Nanobody mutations against a secreted protein from Cytophagales

Target, a Cytophagales secreted protein or possibly one domain of it: MMHPLVILYVWLLGAVPAPEAAPLPAARDICQLKGSVYVTDNPQEAHFRVYIEEYESSAKLLVYSEENRLFADQPGLWHFTDKPAFANFKIYLAESRAFADFTIAYTDVASFAGCR

Starting nanobody, numbered sequentially along the chain: QVQLVESGGGSVQAGGSLRLSCAASGQRNGLLNRGWFRQAPGKEREGVAALKVLTGTTYYADSVKGRFTVSLDNAKNTVYLQMNSLKPEDTALYYCAASRKYVDDGLTESANYYWGQGTQVTVSA

This is the structural model for those sequences.
């Protein structure tokens, strides 16, 4: 009686898949995006299509580029990485605003980072 | 894809100056890395100057630091290499490079780079 339940319990524990990679951030809350970002050249791989504005005043989201991923811990603080496995999200750089989900510009003042 | 066209190469006496230009066309919005490499006869191609487009941050090989300046005219999608105080050791075929993907070490060759055809710089003693 306990033997069948124990076997099933061991089966479930032994068959438990490895923890999944960290879930992607919620796509609809772009104003909370932070952490490591990977730029892909395949739009189908990207979580977001992003257009880079020439002027800060034209952009939805101001991004401060952190060189150390540990400091990319607030909305709009992004650490660009060339290692897709460690990215929190992936973007594709759109050729036009019409192809983009949202627009960004860079700021050199970290306290300005975030949505406008 | 991205097409790169260099110009401004030529011959100059030691101590002289040249300005190289590299215009990008095609899918040029979203170029994240721009840079200059050079290859002297019998040597491997080496990174000279690099620019991260997003931040404007520039990097230089030690051999050119203080003499060369890389800059970007974003409106023209053109990167420049101002070369001052040229030495015979600077004689090489100069290539511009660009990437639509982030390249962390812009002075090291990457499979992600698009390349121009190169422009010759010759510095006479």
């Amino acid at each position: 009686m306990m033997h069948p339940l124990v076997i099933l319990y061991v089966w479930l524990l032994g068959a438990v898949p490895a923890p999944e990679a960290a879930p992607l951030p919620a796509a609809r809350d772009i104003c909370q995006l932070k952490g490591s970002v990977y730029v892909t050249d395949n739009p189908q791989e990207a979580h977001f299509r992003v257009y880079i504005e020439e002027y800060e005043s034209s952009a939805k989201l101001l991004v401060y580029s952190e060189e150390n991923r540990l400091f990319a811990d607030q909305p709009g603080l992004w650490h660009f990485t060339d290692k897709p496995a460690f990215a929190n999200f992936k973007i594709y750089l759109a050729e036009s605003r019409a192809f983009a989900d949202f627009t960004i510009a860079y700021t050199d003042v970290a306290s300005f980072a975030g949505c406008r | 894809q991205v097409q790169l066209v260099e110009s401004g190469g030529g011959s100059v006496q030691a101590g002289g100056s040249l300005r190289l230009s590299c215009a990008a066309s095609g899918q040029r919005n979203g170029l994240l890395n721009r840079g200059w490499f050079r290859q002297a006869p019998g040597k491997e191609r080496e990174g000279v100057a690099a620019l991260k487009v997003l931040t404007g941050t520039t990097y230089y090989a030690d051999s050119v630091k203080g003499r060369f300046t890389v800059s970007l005219d974003n409106a023209k999608n053109t990167v420049y290499l101002q070369m001052n105080s040229l030495k015979p050791e600077d004689t090489a075929l100069y290539y511009c490079a660009a990437s639509r993907k982030y390249v962390d070490d812009g002075l090291t060759e990457s499979a992600n780079y698009y390349w121009g055809q190169g422009t010759q710089v010759t510095v006479s003693a």

All structures and outcomes here were computed, and no affinity was measured.

1. The first mutant carried Y102R in CDR3, where the tyrosine had packed against the target's F80 and T81. Predicted affinity fell sharply from that of the starting design, which remained the template. The mutant could not be placed reliably on the target. A flexible, charged arginine was probably a poor substitute for a flat ring against the nonpolar face of F80.

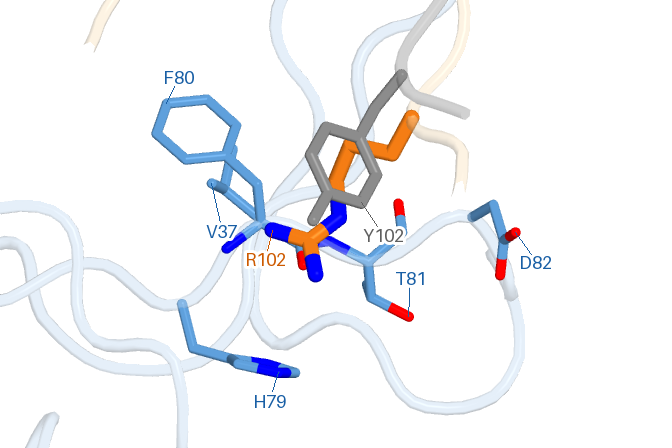
Y102R overlaid on the earlier pose near target H79, F80, T81 and D82, with the old side chain gray, the new one orange and target residues blue. The close-ups each come from a single predicted structure, whose polar contacts are dashed; some don't hold up in repeat predictions, and the text doesn't count them.

2. Q27Y in CDR1 was combined with L54P in CDR2. The glutamine had rested on the target's E95, and the leucine on its F80 and Y106. This mutant was predicted to bind much more tightly and became the template. Y27 and P54 kept those partners, while elsewhere the nanobody's N29 gained a hydrogen bond to target Y51, its K52 a salt bridge to E67, and its T55 a contact with S65. Proline may have stiffened CDR2 in a useful shape, and tyrosine offered a broader packing surface, but their contributions could not be separated.

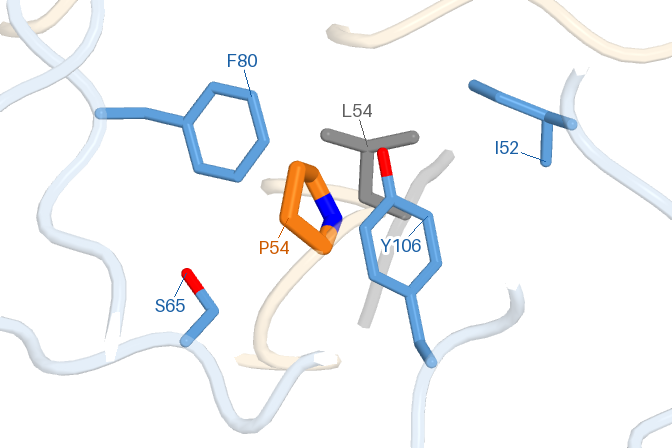
L54P with the target's I52, S65, F80 and Y106.

3. Next came N29S and T55S. In CDR1, N29 had hydrogen-bonded to target Y51 and packed against I52; in CDR2, T55 had touched S65 and E67, hydrogen-bonding to the latter. The pair scored far below the template and was dropped. No dependable binding pose emerged. Both mutations kept a polar group on a smaller side chain, so reach or packing may have been lost, but either could have been responsible.

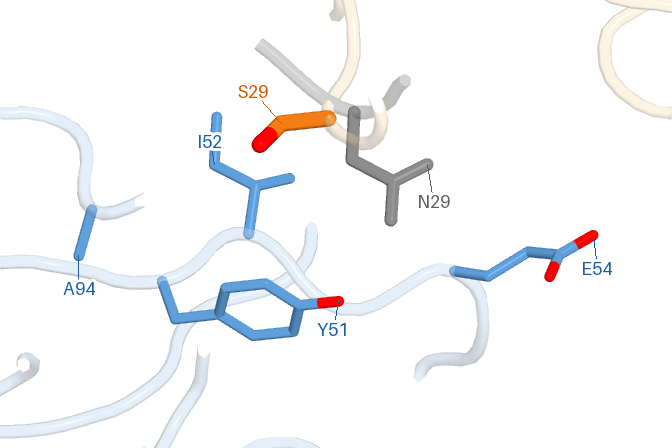
N29S overlaid on the earlier pose, beside target Y51, I52, E54 and A94.

4. N29S, at the position contacting target Y51 and I52, was then paired with V103S in CDR3, where the valine had only grazed D82. Predicted affinity was much lower, and the template stood. S29 packed on I52 and hydrogen-bonded to its backbone, but no longer bonded to Y51, while S103 stayed marginal. The nanobody's K52 lost its salt bridge to E67, and its D104 gained one to target K83 but came close to the like-charged D82. That repulsion and the lost bonds plausibly outweighed the gains. N29S was common to two poor mutants, though it had not been tested alone.

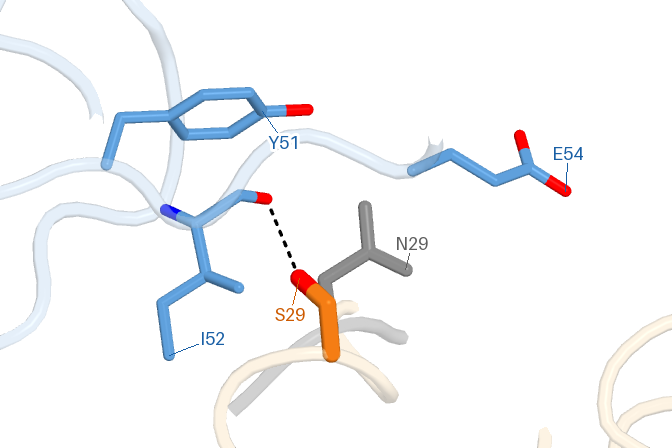
N29S with the target's Y51, I52 and E54.

5. This mutant combined T57K in CDR2 with Y102F in CDR3. T57 had hydrogen-bonded to the target's E67, and Y102 had lain against F80 and T81. Predicted affinity rose, and both mutations passed into the template. F102 kept the same packing, suggesting that the ring could do the job without a hydroxyl. K57 lay against E67 without a defined salt bridge, although a positive charge near that glutamate may still have helped. Neither mutation could be credited on its own.

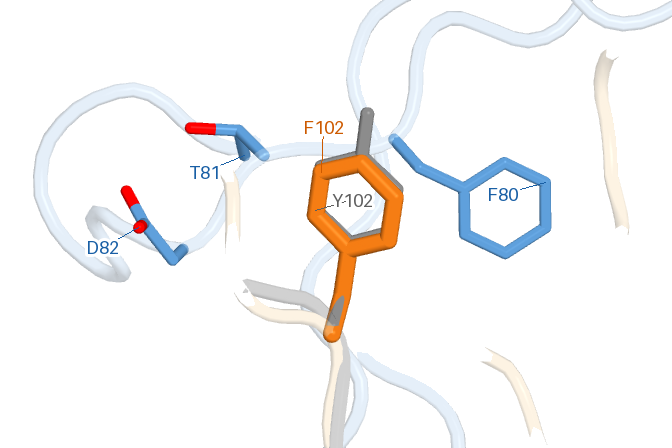
Y102F beside target F80, T81 and D82.

6. V53A shortened a CDR2 residue at the fringe of target Y106, while F102Y restored the hydroxyl to the ring contacting F80 and T81. The mutant was predicted to bind far more weakly and was not kept. Its position on the target was uncertain. Since Y102 had been compatible with a defined interface in earlier designs, the hydroxyl alone seemed an incomplete explanation; V53 may have supported the shape of CDR2.

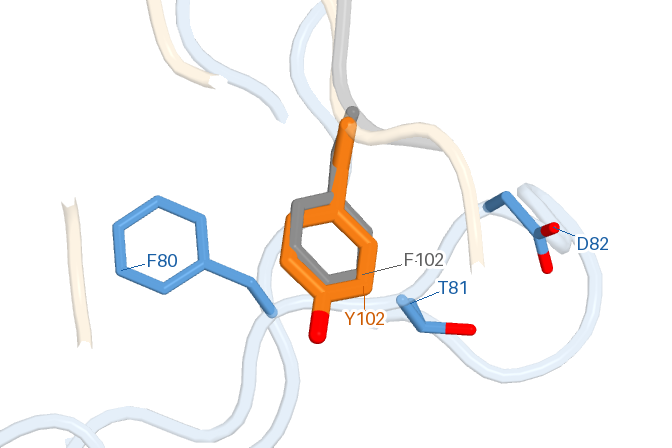
F102Y near the target's F80, T81 and D82.

7. Neighbouring CDR2 residues were changed in V53Y and P54N. The valine had made slight contact with target Y106, and the proline had packed against both F80 and Y106. Predicted affinity dropped steeply, leaving the template unchanged. Y53 and N54 both packed on Y106 and N54 hydrogen-bonded to S65, but position 54 no longer touched F80. The nanobody's K57 and R100 gained salt bridges to E67 and D41, whereas its R28 and K52 lost theirs to target E54 and E67, and T55 left S65. The new polar contacts apparently did not compensate for a rearranged loop and lost nonpolar packing.

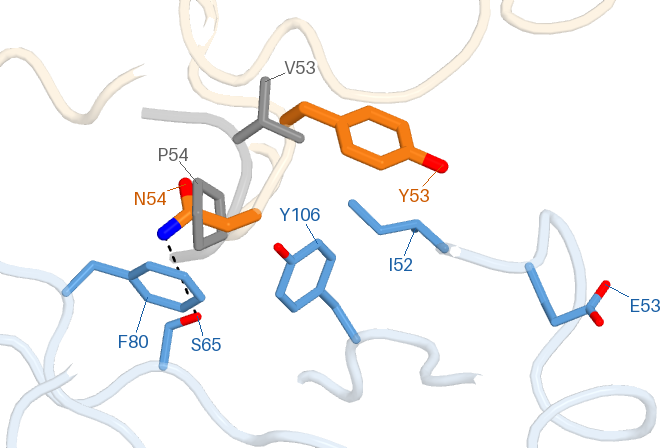
V53Y and P54N among target I52, E53, S65, F80 and Y106.

8. Y27I and F102P replaced aromatic residues in CDR1 and CDR3. Y27 had packed on the target's E95 and hydrogen-bonded to the backbone of L93, and F102 had covered F80 and T81. The result scored well below the template, which was retained. No convincing complex was obtained. Isoleucine could not supply a side-chain hydrogen bond, and proline removed the aromatic surface while constraining the backbone, so either mutation could have done the damage.

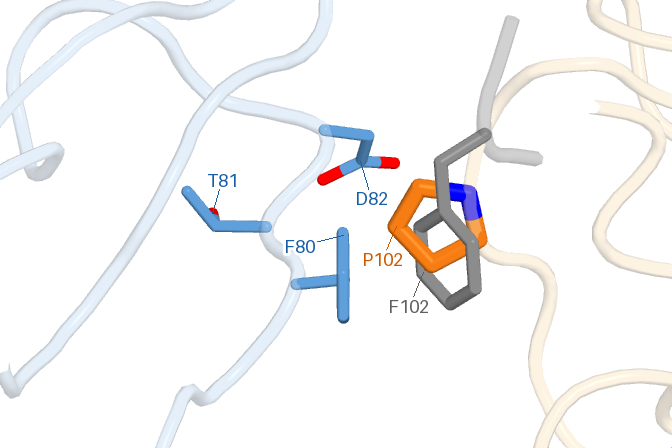
F102P with target F80, T81 and D82.

9. Larger rings were introduced by L32F and T55Y. In CDR1, L32 had packed against V39 and L93 on the target's strands; T55 had touched S65 and hydrogen-bonded to E67. Predicted affinity was far lower, and neither mutation was carried forward. The prediction did not settle on a pose. Crowding at one or both sites was a reasonable guess, since even a hydrophobic patch can lack room for phenylalanine.

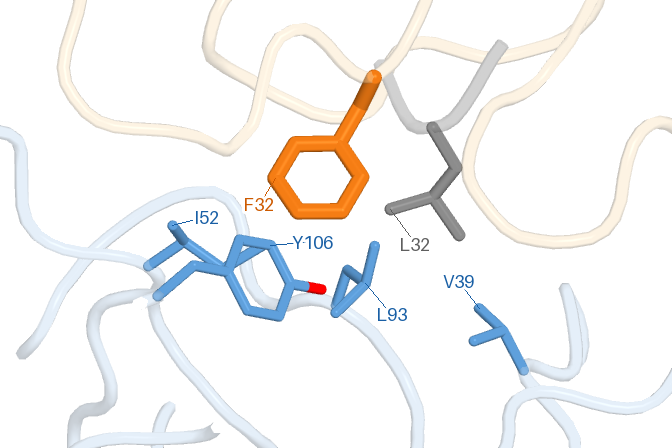
L32F beside the target's V39, I52, L93 and Y106.

10. The next pair was N29F and K101R. In this template N29 packed against target I52, while K101 in CDR3 hydrogen-bonded to Y38 and lay against D41. The mutant was predicted to bind much more weakly and was set aside. It had no reliable docked arrangement. Arginine preserved the charge but changed the size and bonding geometry of the tip, and phenylalanine put a bulky ring in place of a small amide. Either might have fitted badly.

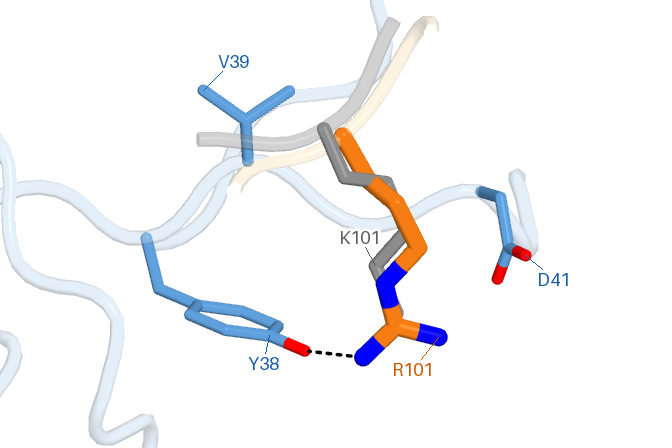
K101R near target Y38, V39 and D41.

11. P54L returned the original leucine to the site on target F80 and Y106, and K101Q neutralized the residue contacting Y38 and D41. Predicted affinity fell a long way, so the template stayed. L54 kept both aromatic partners, and Q101 still hydrogen-bonded to Y38 but left D41. The nanobody's N29, K57 and R100 gained interactions with Y51, E67 and D41, respectively. As in mutant 7, however, its R28 and K52 lost their salt bridges and T55 lost S65. This recurrence suggested that proline helped position the surrounding contacts, though removing the charge near D41 could also have mattered.

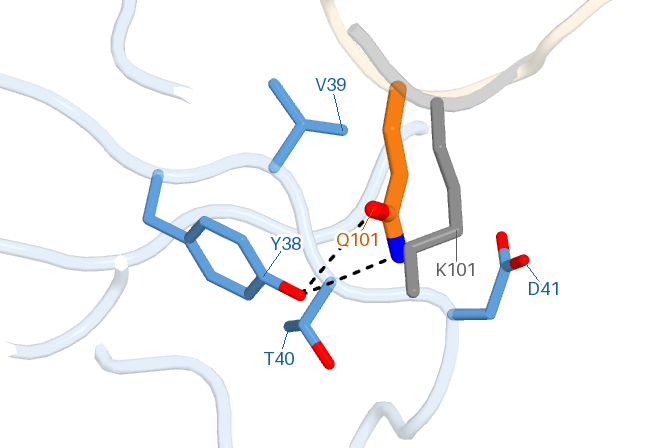
K101Q with the target's Y38, V39, T40 and D41.

12. Y59F removed a CDR2 hydroxyl, and F102W enlarged the CDR3 ring. Y59 had hydrogen-bonded to target E67, and F102 had sat on F80 and T81. This mutant scored far below the template and was discarded. F59 made no persistent contact, while W102 kept the old partners and extended to D82. The nanobody's D104 pressed against that like-charged aspartate, N29 left I52, and both the K52 salt bridge and the T55 packing with E67 disappeared. A weakened network around E67 and repulsion at D82 probably both contributed.

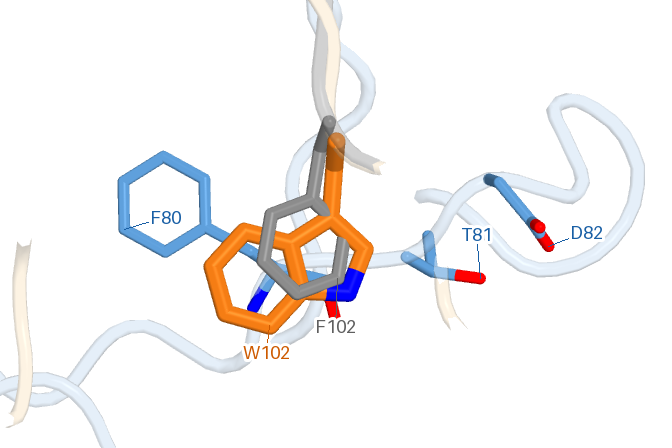
F102W beside target F80, T81 and D82.

13. Both Y27L and G30S lay in CDR1. Y27 had contacted target E95 and hydrogen-bonded to the L93 backbone, while G30 had only brushed I52 and L93. Predicted affinity was markedly lower, and the template was kept. L27 still packed on E95 but lacked the hydrogen bond; S30 packed on L93, and the nanobody's R100 now bonded to that residue's backbone. These modest changes did not explain so large a fall, although glycine may have permitted a loop conformation less accessible to serine.

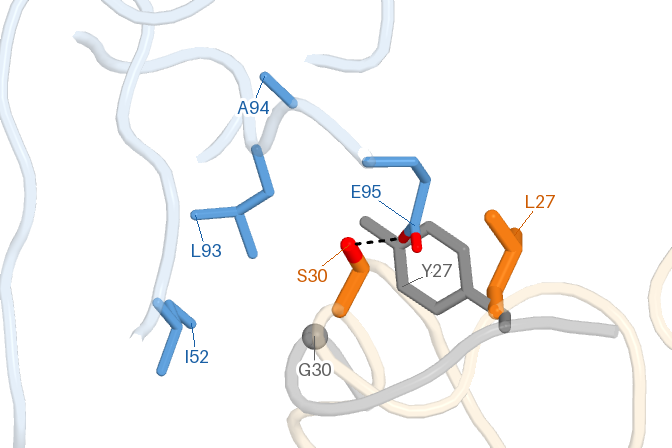
Y27L and G30S with target I52, L93, A94 and E95.

14. T55S was made alone, removing a methyl group from the CDR2 residue that packed on target S65 and E67 and hydrogen-bonded to E67. The mutant was predicted to bind more tightly and became the new template. S55 retained the hydrogen bond while giving up the packing, so the hydroxyl appeared to be the useful part, perhaps more easily oriented without the methyl. This cast further suspicion on N29S in mutant 3, although that template had been different.

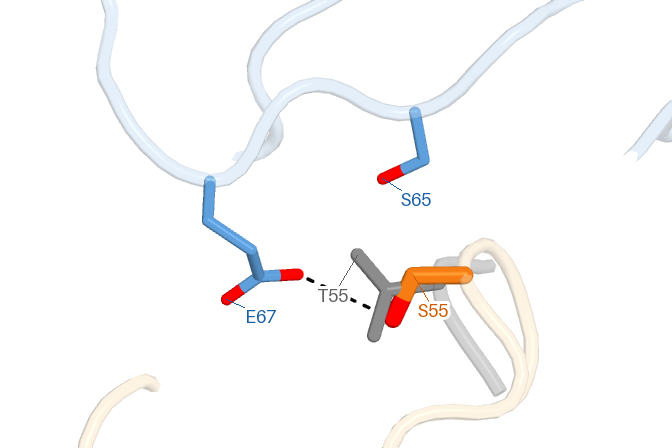
T55S near the target's S65 and E67.

15. R100S and V103R changed two peripheral CDR3 residues. R100 was by now only skirting target V39, Y92 and E95, and V103 was at the edge of D82. Predicted affinity fell heavily, and both were rejected. No pose could be assigned with confidence. The sparse original contacts did not account for this; the residues may have shaped CDR3, or R100 may have complemented the nearby acidic surface from a distance.

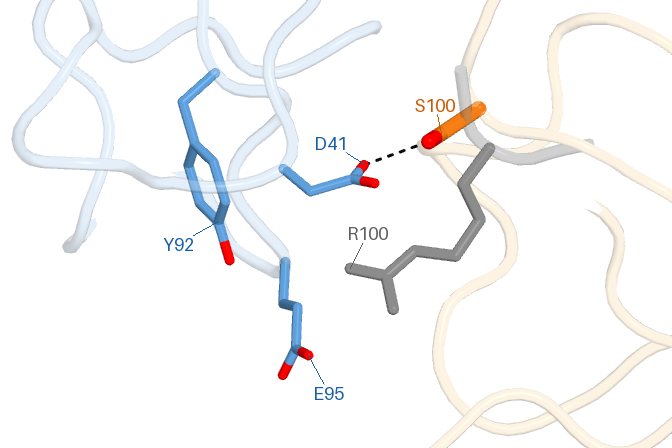
R100S with target D41, Y92 and E95.

16. N29P was combined with K101L. N29 now hydrogen-bonded to the backbone of target I52, and K101 still bonded to Y38 and touched D41. The pair scored far below the template and went no further. The binding mode was unresolved. Both mutations removed hydrogen-bonding groups, proline also restricted CDR1, and leucine offered no charge to D41, so there were several plausible causes.

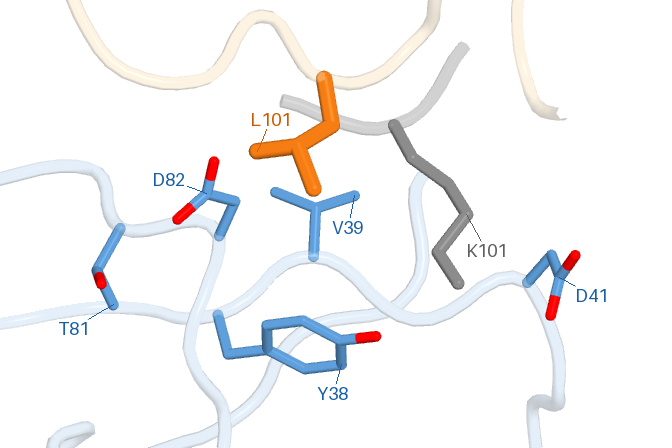
K101L overlaid on the earlier pose, near target Y38, V39, D41, T81 and D82.

17. V103P, on its own, replaced the CDR3 valine that lightly touched target D82. Predicted affinity was much lower, and the template was unchanged. P103 was just as peripheral, but its neighbours were affected: F102 lost its packing on T81, and D104 lost a backbone hydrogen bond to D82. A new salt bridge from K101 to D41 did not make up the difference. Proline probably distorted the backbone that presented these residues.

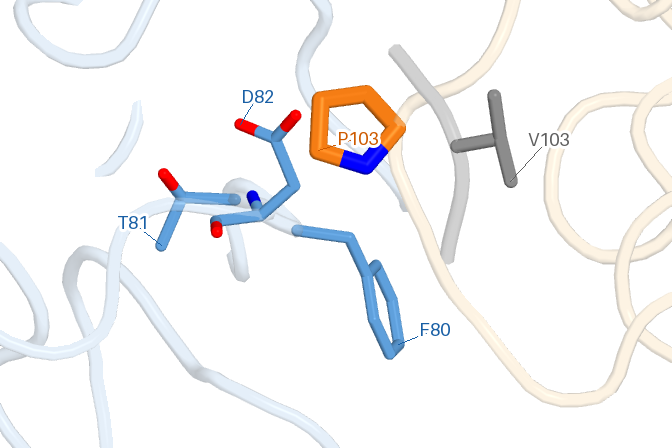
V103P beside target F80, T81 and D82.

The best design was mutant 14, carrying Q27Y, L54P, T55S, T57K and Y102F. It had a confidently modelled interface and was predicted to bind far more tightly than the starting nanobody.

Final sequence: QVQLVESGGGSVQAGGSLRLSCAASGYRNGLLNRGWFRQAPGKEREGVAALKVPSGKTYYADSVKGRFTVSLDNAKNTVYLQMNSLKPEDTALYYCAASRKFVDDGLTESANYYWGQGTQVTVSA

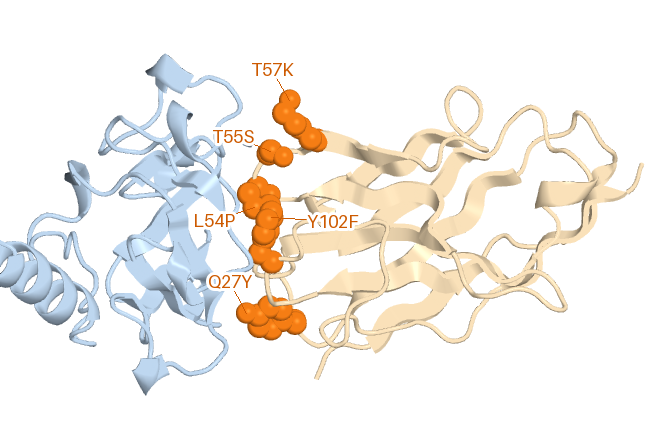
The final complex, with the target pale blue, the nanobody pale orange and side chains that differ from the start as orange spheres.

The predictions favored well-fitted nonpolar side chains on the target's strands: F102 on F80 and T81, P54 on F80 and Y106, and L32 on V39 and L93. Around the target's E67 they favored positive charges and hydroxyls, supplied by the nanobody's K52, K57, S55 and Y59. They also favored tyrosine at 27 against E95, asparagine at 29 bonding to the I52 backbone, and lysine at 101 between Y38 and D41, though much of this evidence came from paired mutations.

The clearest things to avoid were arginine at 102 and proline at 103. Mutants that added bulk at 32, 55 or 102, replaced P54, or brought the side chain of nanobody D104 close to target D82 also had much lower predicted affinity. Even the lightly contacting G30, V53, R100 and V103 appeared best left alone, probably because they helped hold the loops in shape.